# Side-chain swaps in a nanobody against a tetratricopeptide repeat protein

The target was a tetratricopeptide repeat-containing protein from Pseudomonadota.

Target sequence: MTFKSIARNSLVTSILALCTPVFAAEPTIHEVYVAAEAGRYDEAQSMMDQVLLAHPNSATAHFVEAELLAKQGKFAAARLSLATAEQLSPGLPKVKPDAVRKLKSLLASGTAVESGR

Starting nanobody, numbered sequentially along the chain: QVQLVESGGGLVQAGGSLRLSCAASGRTSSIYPTAWFRQAPGKEREFVAAVNWGGSTSYADSVKGRFTISRDNAKNTVFLQMNSLKPEDTAVYYCAALVKEPTGGSYTFTLYWGQGTQVTVSS

The two are predicted to dock like this:
Amino acid sequence: MTFKSIARNSLVTSILALCTPVFAAEPTIHEVYVAAEAGRYDEAQSMMDQVLLAHPNSATAHFVEAELLAKQGKFAAARLSLATAEQLSPGLPKVKPDAVRKLKSLLASGTAVESGR
Amino acid sequence: QVQLVESGGGLVQAGGSLRLSCAASGRTSSIYPTAWFRQAPGKEREFVAAVNWGGSTSYADSVKGRFTISRDNAKNTVFLQMNSLKPEDTAVYYCAALVKEPTGGSYTFTLYWGQGTQVTVSS
């Protein structure tokens, strides 16, 4: 941010050209995880929705969406997103097996709570 | 196949409100993940808000607290309520929806776009 004082040069400089950048840059999966780990689920979901819109056929993206939904307790939606990921890439070879196991365990626990009795 | 039609744009004074609609027609009346984007002249398109399969909503930081996205499943319509409008919100607003399409014994998602609706916020 540091601007040197420009008064000595008597130049008319428009700071407005520098103060209103519009970023069209797509968020990354890493940024989604960082926000989610910090408990900032609204921000994580906003970034994840943008990732999915830009890469709607990425199985990894749908898997991360499923993780994010499950962390928010939205288990039915998370199951749909996991099924979408598996349909797009059977076996999820690009997703770490531990992550798949953890998600499936969480979803199984959510099913038991939802169906209780 | 699927057709998206935006409506509700117009000219409004700063501080005012508009409500945009995105009506989906064509194939099924199924729920689709739907989003609003906007593009001001000479700028890249930018994300505004989305509602996904699970009904979760999300917003760009620049509109959070001022805009509300909602879905009426019975009418296959997604709305964007825009309050406290600023001149910086002036843009063509596009809705986009992900539609599941069969291909080669599996399926893919295709992103459909509406034609856009102009929102102009005067000072």
């Amino acid at each position: 941010m540091t601007f040197k004082s420009i008064a000595r040069n008597s130049l008319v400089t428009s700071i407005l050209a520098l103060c209103t950048p519009v970023f069209a840059a797509e968020p990354t999966i890493h940024e989604v995880y960082v926000a989610a780990e910090a408990g900032r689920y609204d921000e994580a979901q906003s970034m994840m929705d943008q990732v999915l819109l830009a890469h709607p056929n990425s199985a990894t993206a749908h898997f991360v969406e499923a993780e994010l939904l499950a962390k928010q307790g939205k288990f039915a939606a998370a199951r749909l997103s996991l099924a979408t990921a598996e349909q797009l890439s059977p076996g999820l070879p690009k997703v770490k097996p531990d992550a798949v196991r953890k998600l499936k365990s969480l979803l199984a626990s959510g099913t038991a709570v939802e169906s209780g009795r | 196949q699927v057709q998206l039609v935006e409506s509700g744009g117009g000219l409004v004074q700063a501080g005012g409100s508009l409500r945009l609609s995105c009506a989906a027609s064509g194939r099924t009346s199924s729920i689709y993940p739907t989003a609003w984007f906007r593009q001001a002249p000479g700028k890249e398109r930018e994300f505004v808000a989305a509602v996904n399969w699970g009904g979760s909503t999300s917003y760009a930081d620049s509109v959070k607290g001022r805009f509300t996205i909602s879905r009426d499943n019975a009418k296959n319509t997604v709305f964007l309520q825009m309050n406290s409008l600023k001149p910086e919100d002036t843009a063509v607003y596009y809705c986009a929806a992900l539609v599941k399409e069969p291909t080669g014994g599996s399926y893919t998602f295709t992103l459909y776009w509406g034609q856009g609706t102009q929102v102009t916020v005067s000072s």

All structures and outcomes here were predicted by computation, and none was checked by experiment.

1. The first mutant combined three swaps in the nanobody: asparagine 52 to histidine and serine 58 to threonine in CDR2, and phenylalanine 109 to tyrosine in CDR3. Predicted binding was far weaker than for the starting design, which remained the current lead. Originally, Asn52 hydrogen-bonded to the target's Asp49 and Glu65, Ser58 also bonded to Asp49, and Phe109 rested against target Pro56, His62 and Thr84. The mutant could not be placed reliably, and no single swap could be blamed.

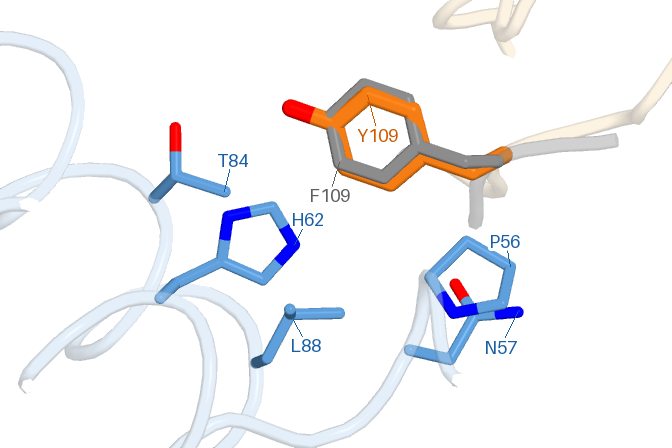
Phenylalanine 109 to tyrosine, overlaid on the earlier pose near target Pro56, His62 and Thr84, with the old side chain gray, the new one orange and target residues blue. Throughout, dashed lines are the polar contacts of just the one model drawn; the text counts only contacts that most of the models share.

2. Changing phenylalanine 109 to glutamine, alone, also made predicted binding much weaker. No dependable complex emerged. A flexible, polar amide was probably a poor substitute for the ring that had covered the target's Pro56 and its neighbors.

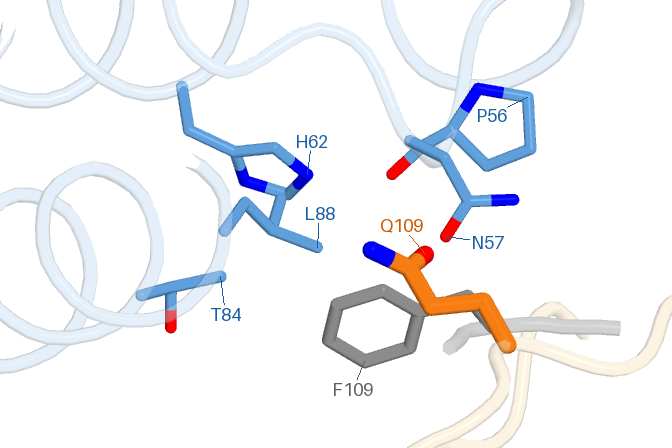
Phenylalanine 109 to glutamine, superimposed on the earlier pose beside target Pro56, Asn57, His62 and Thr84.

3. With leucine 111 to phenylalanine in CDR3, predicted binding fell sharply. Leu111 had only grazed the target's Leu53, and the mutant had no convincing bound arrangement. The ring may have lacked room, but so slight a contact did not explain the loss.

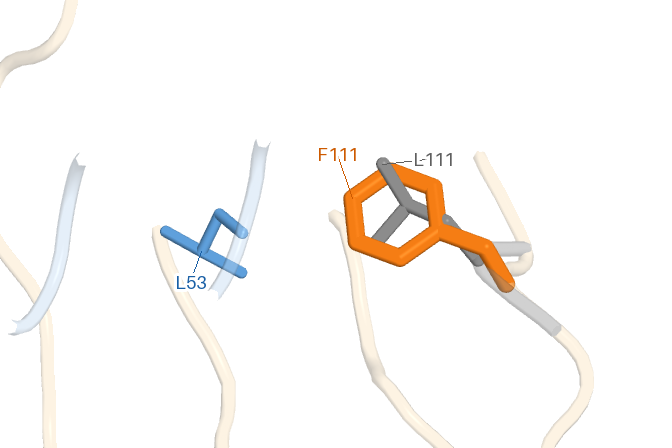
Leucine 111 to phenylalanine, overlaid on the earlier pose next to target Leu53.

4. Swapping serine 56 to isoleucine in CDR2 strengthened predicted binding. Serine had hydrogen-bonded to the target's Lys74, whereas isoleucine lay against both that lysine and target Gln45. These residues carry methylene groups beneath their polar tips, and covering them was plausibly worth more than the hydrogen bond. This mutant became the current lead.

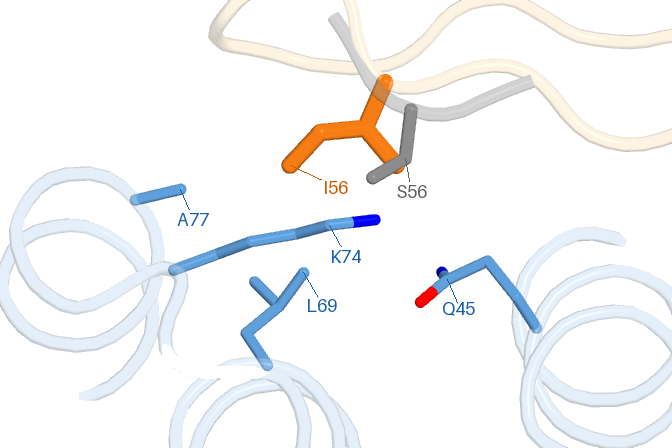
Serine 56 to isoleucine among target Gln45, Leu69, Lys74 and Ala77.

5. Phenylalanine 109 to leucine left predicted binding far weaker than in the current lead. Leucine kept the contact with target Pro56 and the backbone hydrogen bond to target Asn57, but no longer reached Thr84. In this setting, the smaller side chain apparently covered too little of the target.

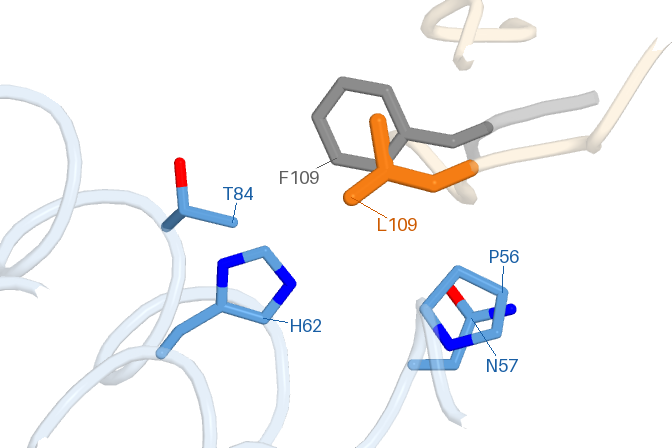
Phenylalanine 109 to leucine with target Pro56, Asn57, His62 and Thr84.

6. After threonine 108 to glutamine in CDR3, predicted binding was essentially unchanged. Either side chain leaned on the target's Asn57. Elsewhere, the nanobody's Ile56 gained contact with target Leu69 and Ala77, while its Ser106 lost a hydrogen bond to target Gln87. These shifts may have offset each other, and the swap was not kept.

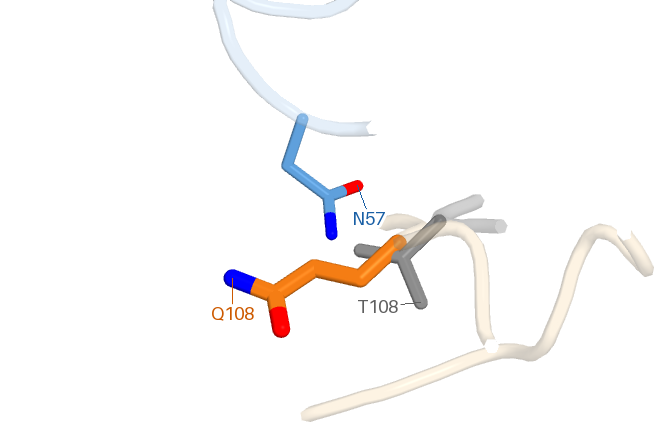
Threonine 108 to glutamine beside target Asn57.

7. The next mutant changed glycine 54 to phenylalanine in CDR2, and predicted binding was stronger. Glycine had made no lasting contact, but the ring settled against the target's Leu69, Ala77 and Leu80. Burying this nonpolar helical surface likely drove the gain. The nanobody's Tyr107 also gained a backbone hydrogen bond to target Gln87, although its Asn52 lost the bond to target Glu65 and its Leu98 drew away from target Leu53. The current lead now carried Phe54 and Ile56.

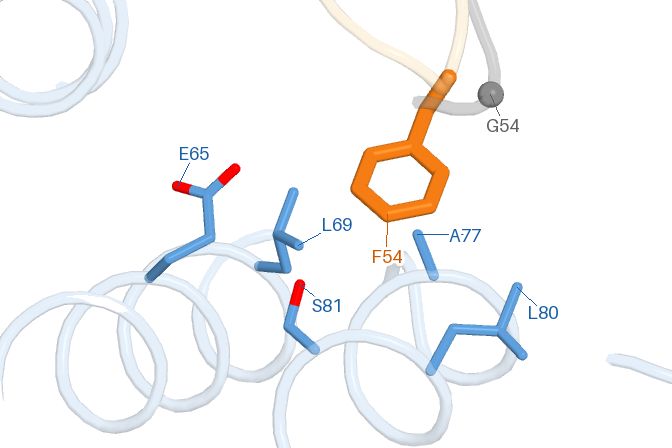
Glycine 54 to phenylalanine with target Leu69, Ala77 and Leu80.

8. Asparagine 52 to phenylalanine, serine 58 to glycine and, in CDR3, serine 106 to alanine together weakened predicted binding greatly. The swaps removed the hydroxyls of Ser58 and Ser106, residues that had bonded to the target's Asp49 and Gln87 respectively, and put a nonpolar ring where Asn52 had sat near acidic groups. With no trustworthy complex, their separate effects remained unknown.

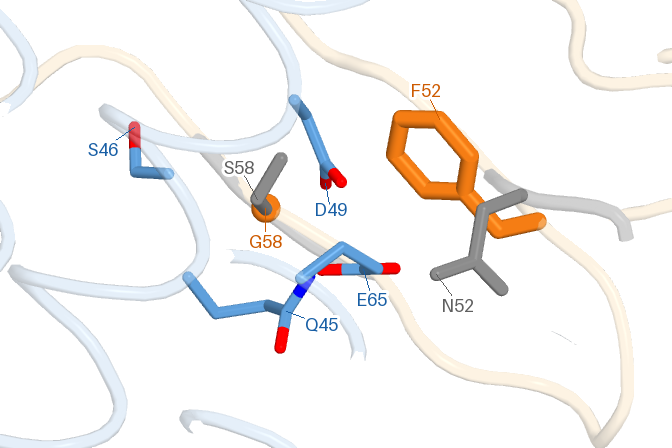
Asparagine 52 to phenylalanine and serine 58 to glycine, laid over the earlier pose near target Gln45, Ser46, Asp49 and Glu65.

9. On its own, serine 58 to lysine gave much weaker predicted binding. Ser58 had nestled against the target's Ser46 while bonding to Asp49, and the mutant found no clear placement. A positive charge might seem suited to a nearby aspartate, but lysine was probably too long to reproduce serine's close fit.

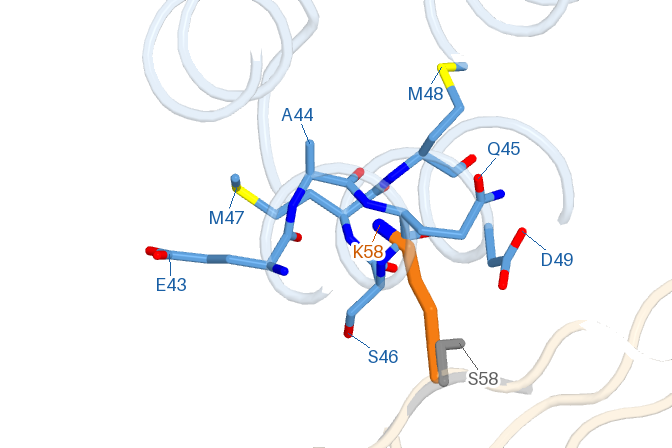
Serine 58 to lysine, overlaid on the earlier pose along target Gln45, Ser46 and Asp49.

10. Tyrosine 107 to leucine in CDR3 made no appreciable difference to predicted binding. Tyrosine had touched the target's Gln87 and bonded to it through the backbone; leucine lacked that bond but contacted both Gln87 and neighboring Leu88. The nanobody's Ser106 also lost its bond to Gln87, and its Phe109 slipped off target His62. The new nonpolar contact may have balanced those losses, and the current lead stood.

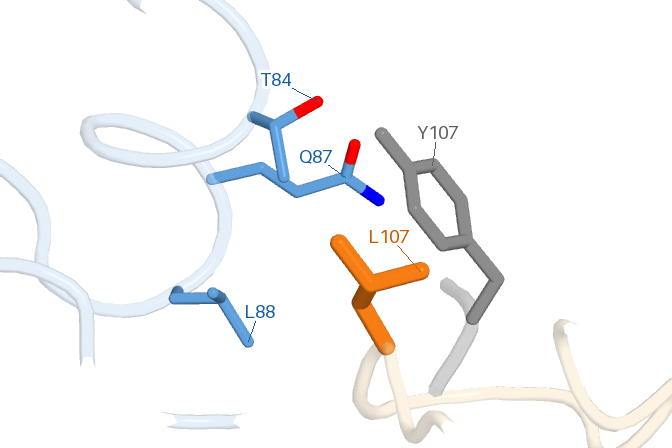
Tyrosine 107 to leucine near target Thr84, Gln87 and Leu88.

11. A mutant carrying isoleucine 56 to valine, tyrosine 59 to lysine in CDR2 and serine 106 to glutamate was predicted to bind far more weakly. Valine preserved the contacts with target Gln45 and Lys74. However, position 59 lost its backbone hydrogen bond to target Ser46, position 106 lost its bond to target Gln87, and the nanobody's Phe54 left target Leu69. Any of these losses could have contributed.

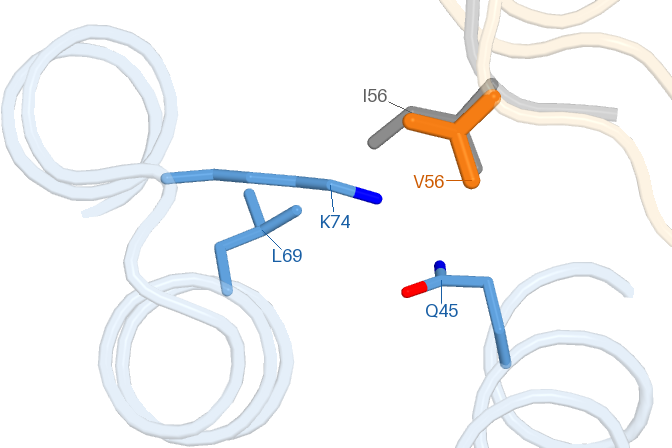
Isoleucine 56 to valine with target Gln45, Leu69 and Lys74.

12. Combining alanine 35 to phenylalanine in CDR1, asparagine 52 to histidine and serine 106 to glutamine weakened predicted binding. Phe35 kept alanine's contact with target Leu53 and added Asp49, to which His52 now hydrogen-bonded. Gln106 only brushed target Gln87, where serine had formed a bond. Other contacts appeared, but the nanobody's Phe54 lost target Leu69 and its Ile56 lost target Gln45. The added bulk may have shifted the interface, though the contacts alone did not settle why it fared worse.

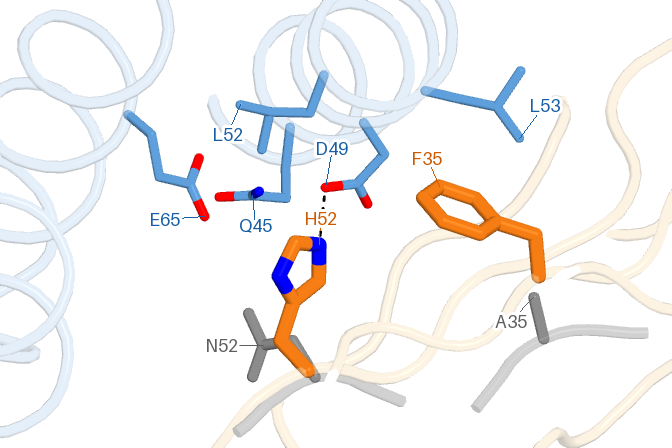
Asparagine 52 to histidine and alanine 35 to phenylalanine near target Asp49, Leu53 and Glu65.

13. Tyrosine 107 to arginine, phenylalanine 109 to tyrosine and leucine 111 to phenylalanine, all in CDR3, produced far weaker predicted binding. No credible complex remained to show what became of the contacts around target Pro56 and Gln87. The swap at position 111 had been very damaging alone and may have been so again, so this mutant said little about the other two.

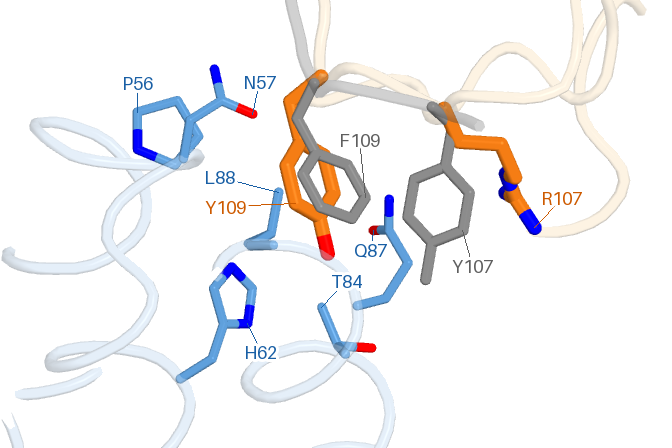
Phenylalanine 109 to tyrosine and tyrosine 107 to arginine, superimposed on the earlier pose by target Pro56, His62, Thr84 and Gln87.

14. With serine 58 to tyrosine, predicted binding dropped steeply, and the nanobody's position became uncertain. Tyrosine retained a hydroxyl, but at the far end of a large ring, where it presumably could not replace serine's bond to the target's Asp49.

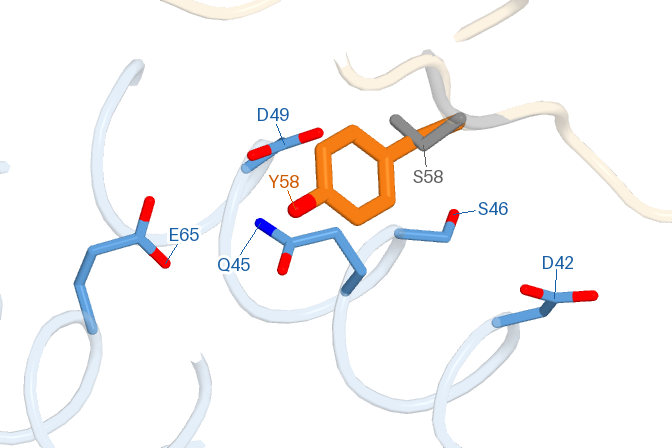
Serine 58 to tyrosine, laid over the earlier pose near target Asp42, Gln45, Ser46 and Asp49.

15. Serine 58 to isoleucine likewise made predicted binding much weaker, with no well-defined complex. Isoleucine's side chain could not hydrogen-bond to target Asp49, and its branching may have crowded target Ser46. The same exchange had helped at nanobody position 56, so its value depended on the surroundings.

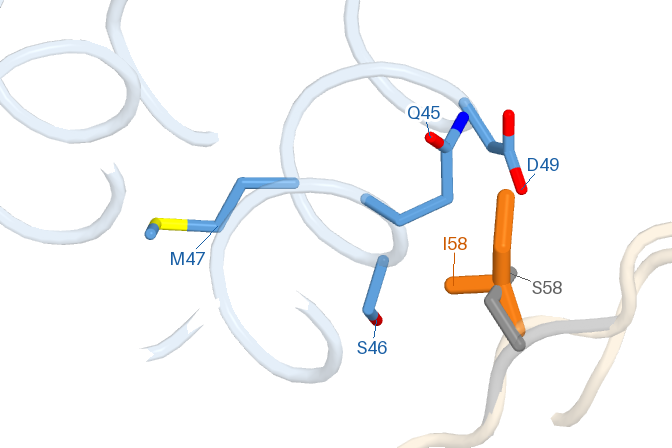
Serine 58 to isoleucine, overlaid on the earlier pose beside target Gln45, Ser46 and Asp49.

16. Proline 33 to arginine in CDR1, joined by tyrosine 107 to leucine and phenylalanine 109 to leucine, yielded stronger predicted binding. Proline had made no stable contact, whereas arginine formed salt bridges with the target's Asp49 and Glu65. The adjacent nanobody Tyr32 now met target His62 and Leu80 and hydrogen-bonded to Thr84. Both leucines reached target Leu88, and Leu109 held on to target Pro56 and Asn57. The hydrogen bonds to target Gln87 were lost, as was Phe54's contact with target Leu69. Since Leu107 alone had been neutral and Leu109 alone very harmful in an earlier lead, Arg33 was a plausible contributor, with Tyr32 perhaps covering surface that Phe109 vacated. No mutant isolated it, however, and all three swaps entered the current lead together.

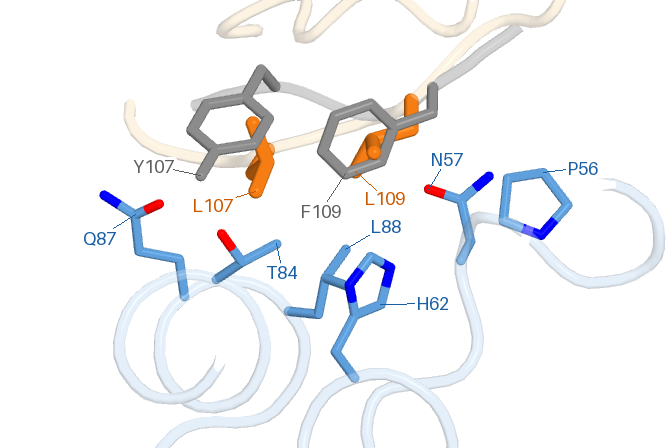
Phenylalanine 109 to leucine and tyrosine 107 to leucine with target Pro56, Asn57, Gln87 and Leu88.

17. Changing serine 58 to tryptophan weakened predicted binding severely. Serine had still been tucked against the target's Gln45 and Ser46 and bonded to Asp49. The mutant could not be positioned with any certainty, probably because the bulky indole did not fit so close to the helix.

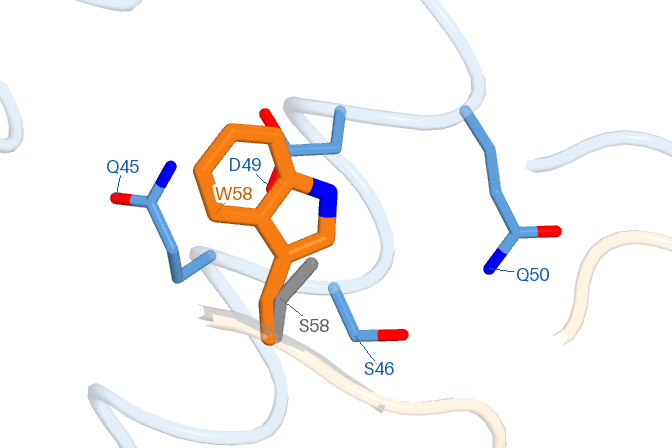
Serine 58 to tryptophan, superimposed on the earlier pose along target Gln45, Ser46, Asp49 and Gln50.

18. Asparagine 52 to aspartate left predicted binding about level. Asparagine had made only glancing contact with the target's Glu65; aspartate put a like charge near it, and the nanobody's Tyr32 lost contact with target His62. The nanobody's Arg33 may have softened the repulsion, but the swap offered no advantage and was dropped.

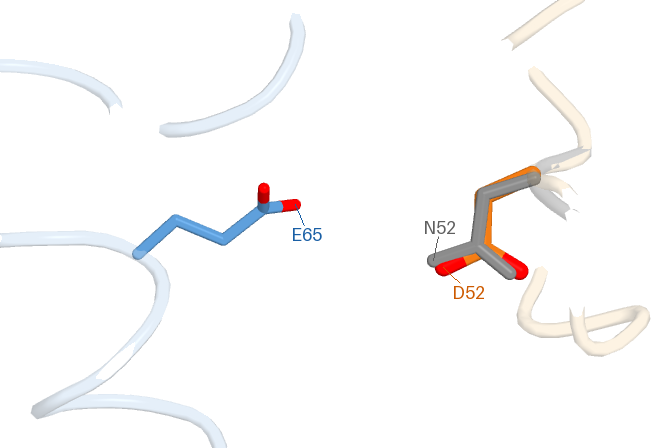
Asparagine 52 to aspartate next to target Glu65.

The best design overall was mutant 16, with far stronger predicted binding than the start and a confidently modelled interface. It carried Arg33, Phe54, Ile56, Leu107 and Leu109.

Final sequence: QVQLVESGGGLVQAGGSLRLSCAASGRTSSIYRTAWFRQAPGKEREFVAAVNWFGITSYADSVKGRFTISRDNAKNTVFLQMNSLKPEDTAVYYCAALVKEPTGGSLTLTLYWGQGTQVTVSS

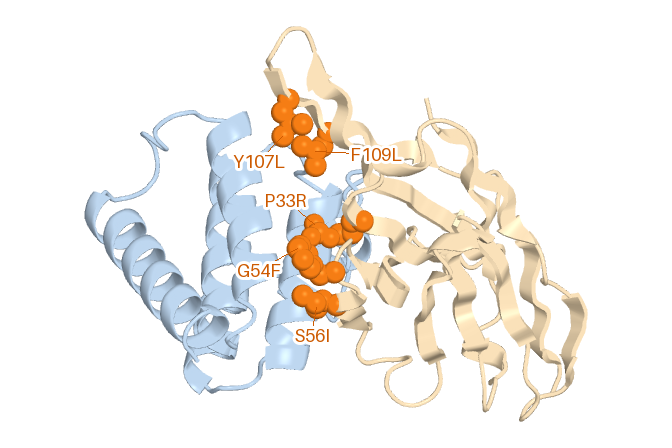
The final complex, with the target pale blue, the nanobody pale orange and side chains that differ from the start as orange spheres.

Against this target, the predictions favored hydrophobic side chains in CDR2: an aromatic ring at position 54 over the target's Ala77 and Leu80, and isoleucine at 56 along its Gln45 and Lys74. Each helped as a single swap. The target's acidic patch suited polar partners, with the nanobody's Ser58 bonding to Asp49 and, in the best combination, its Arg33 bridging Asp49 and Glu65. The nanobody's Ala35, Phe37 and Phe47 covered target Leu53. Position 109 appeared to need a nonpolar side chain against target Pro56, with leucine succeeding only alongside Arg33 and Leu107, when the nanobody's Tyr32 also engaged the target.

The predictions disfavored larger replacements for Ser58, whether charged, aliphatic or aromatic, as well as glutamine at 109 and phenylalanine at 111. Aspartate at 52 and glutamine at 108 were tolerated without benefit. On the whole, they favored keeping the small, closely fitted serine and adding matching chemistry at positions that had made little contact.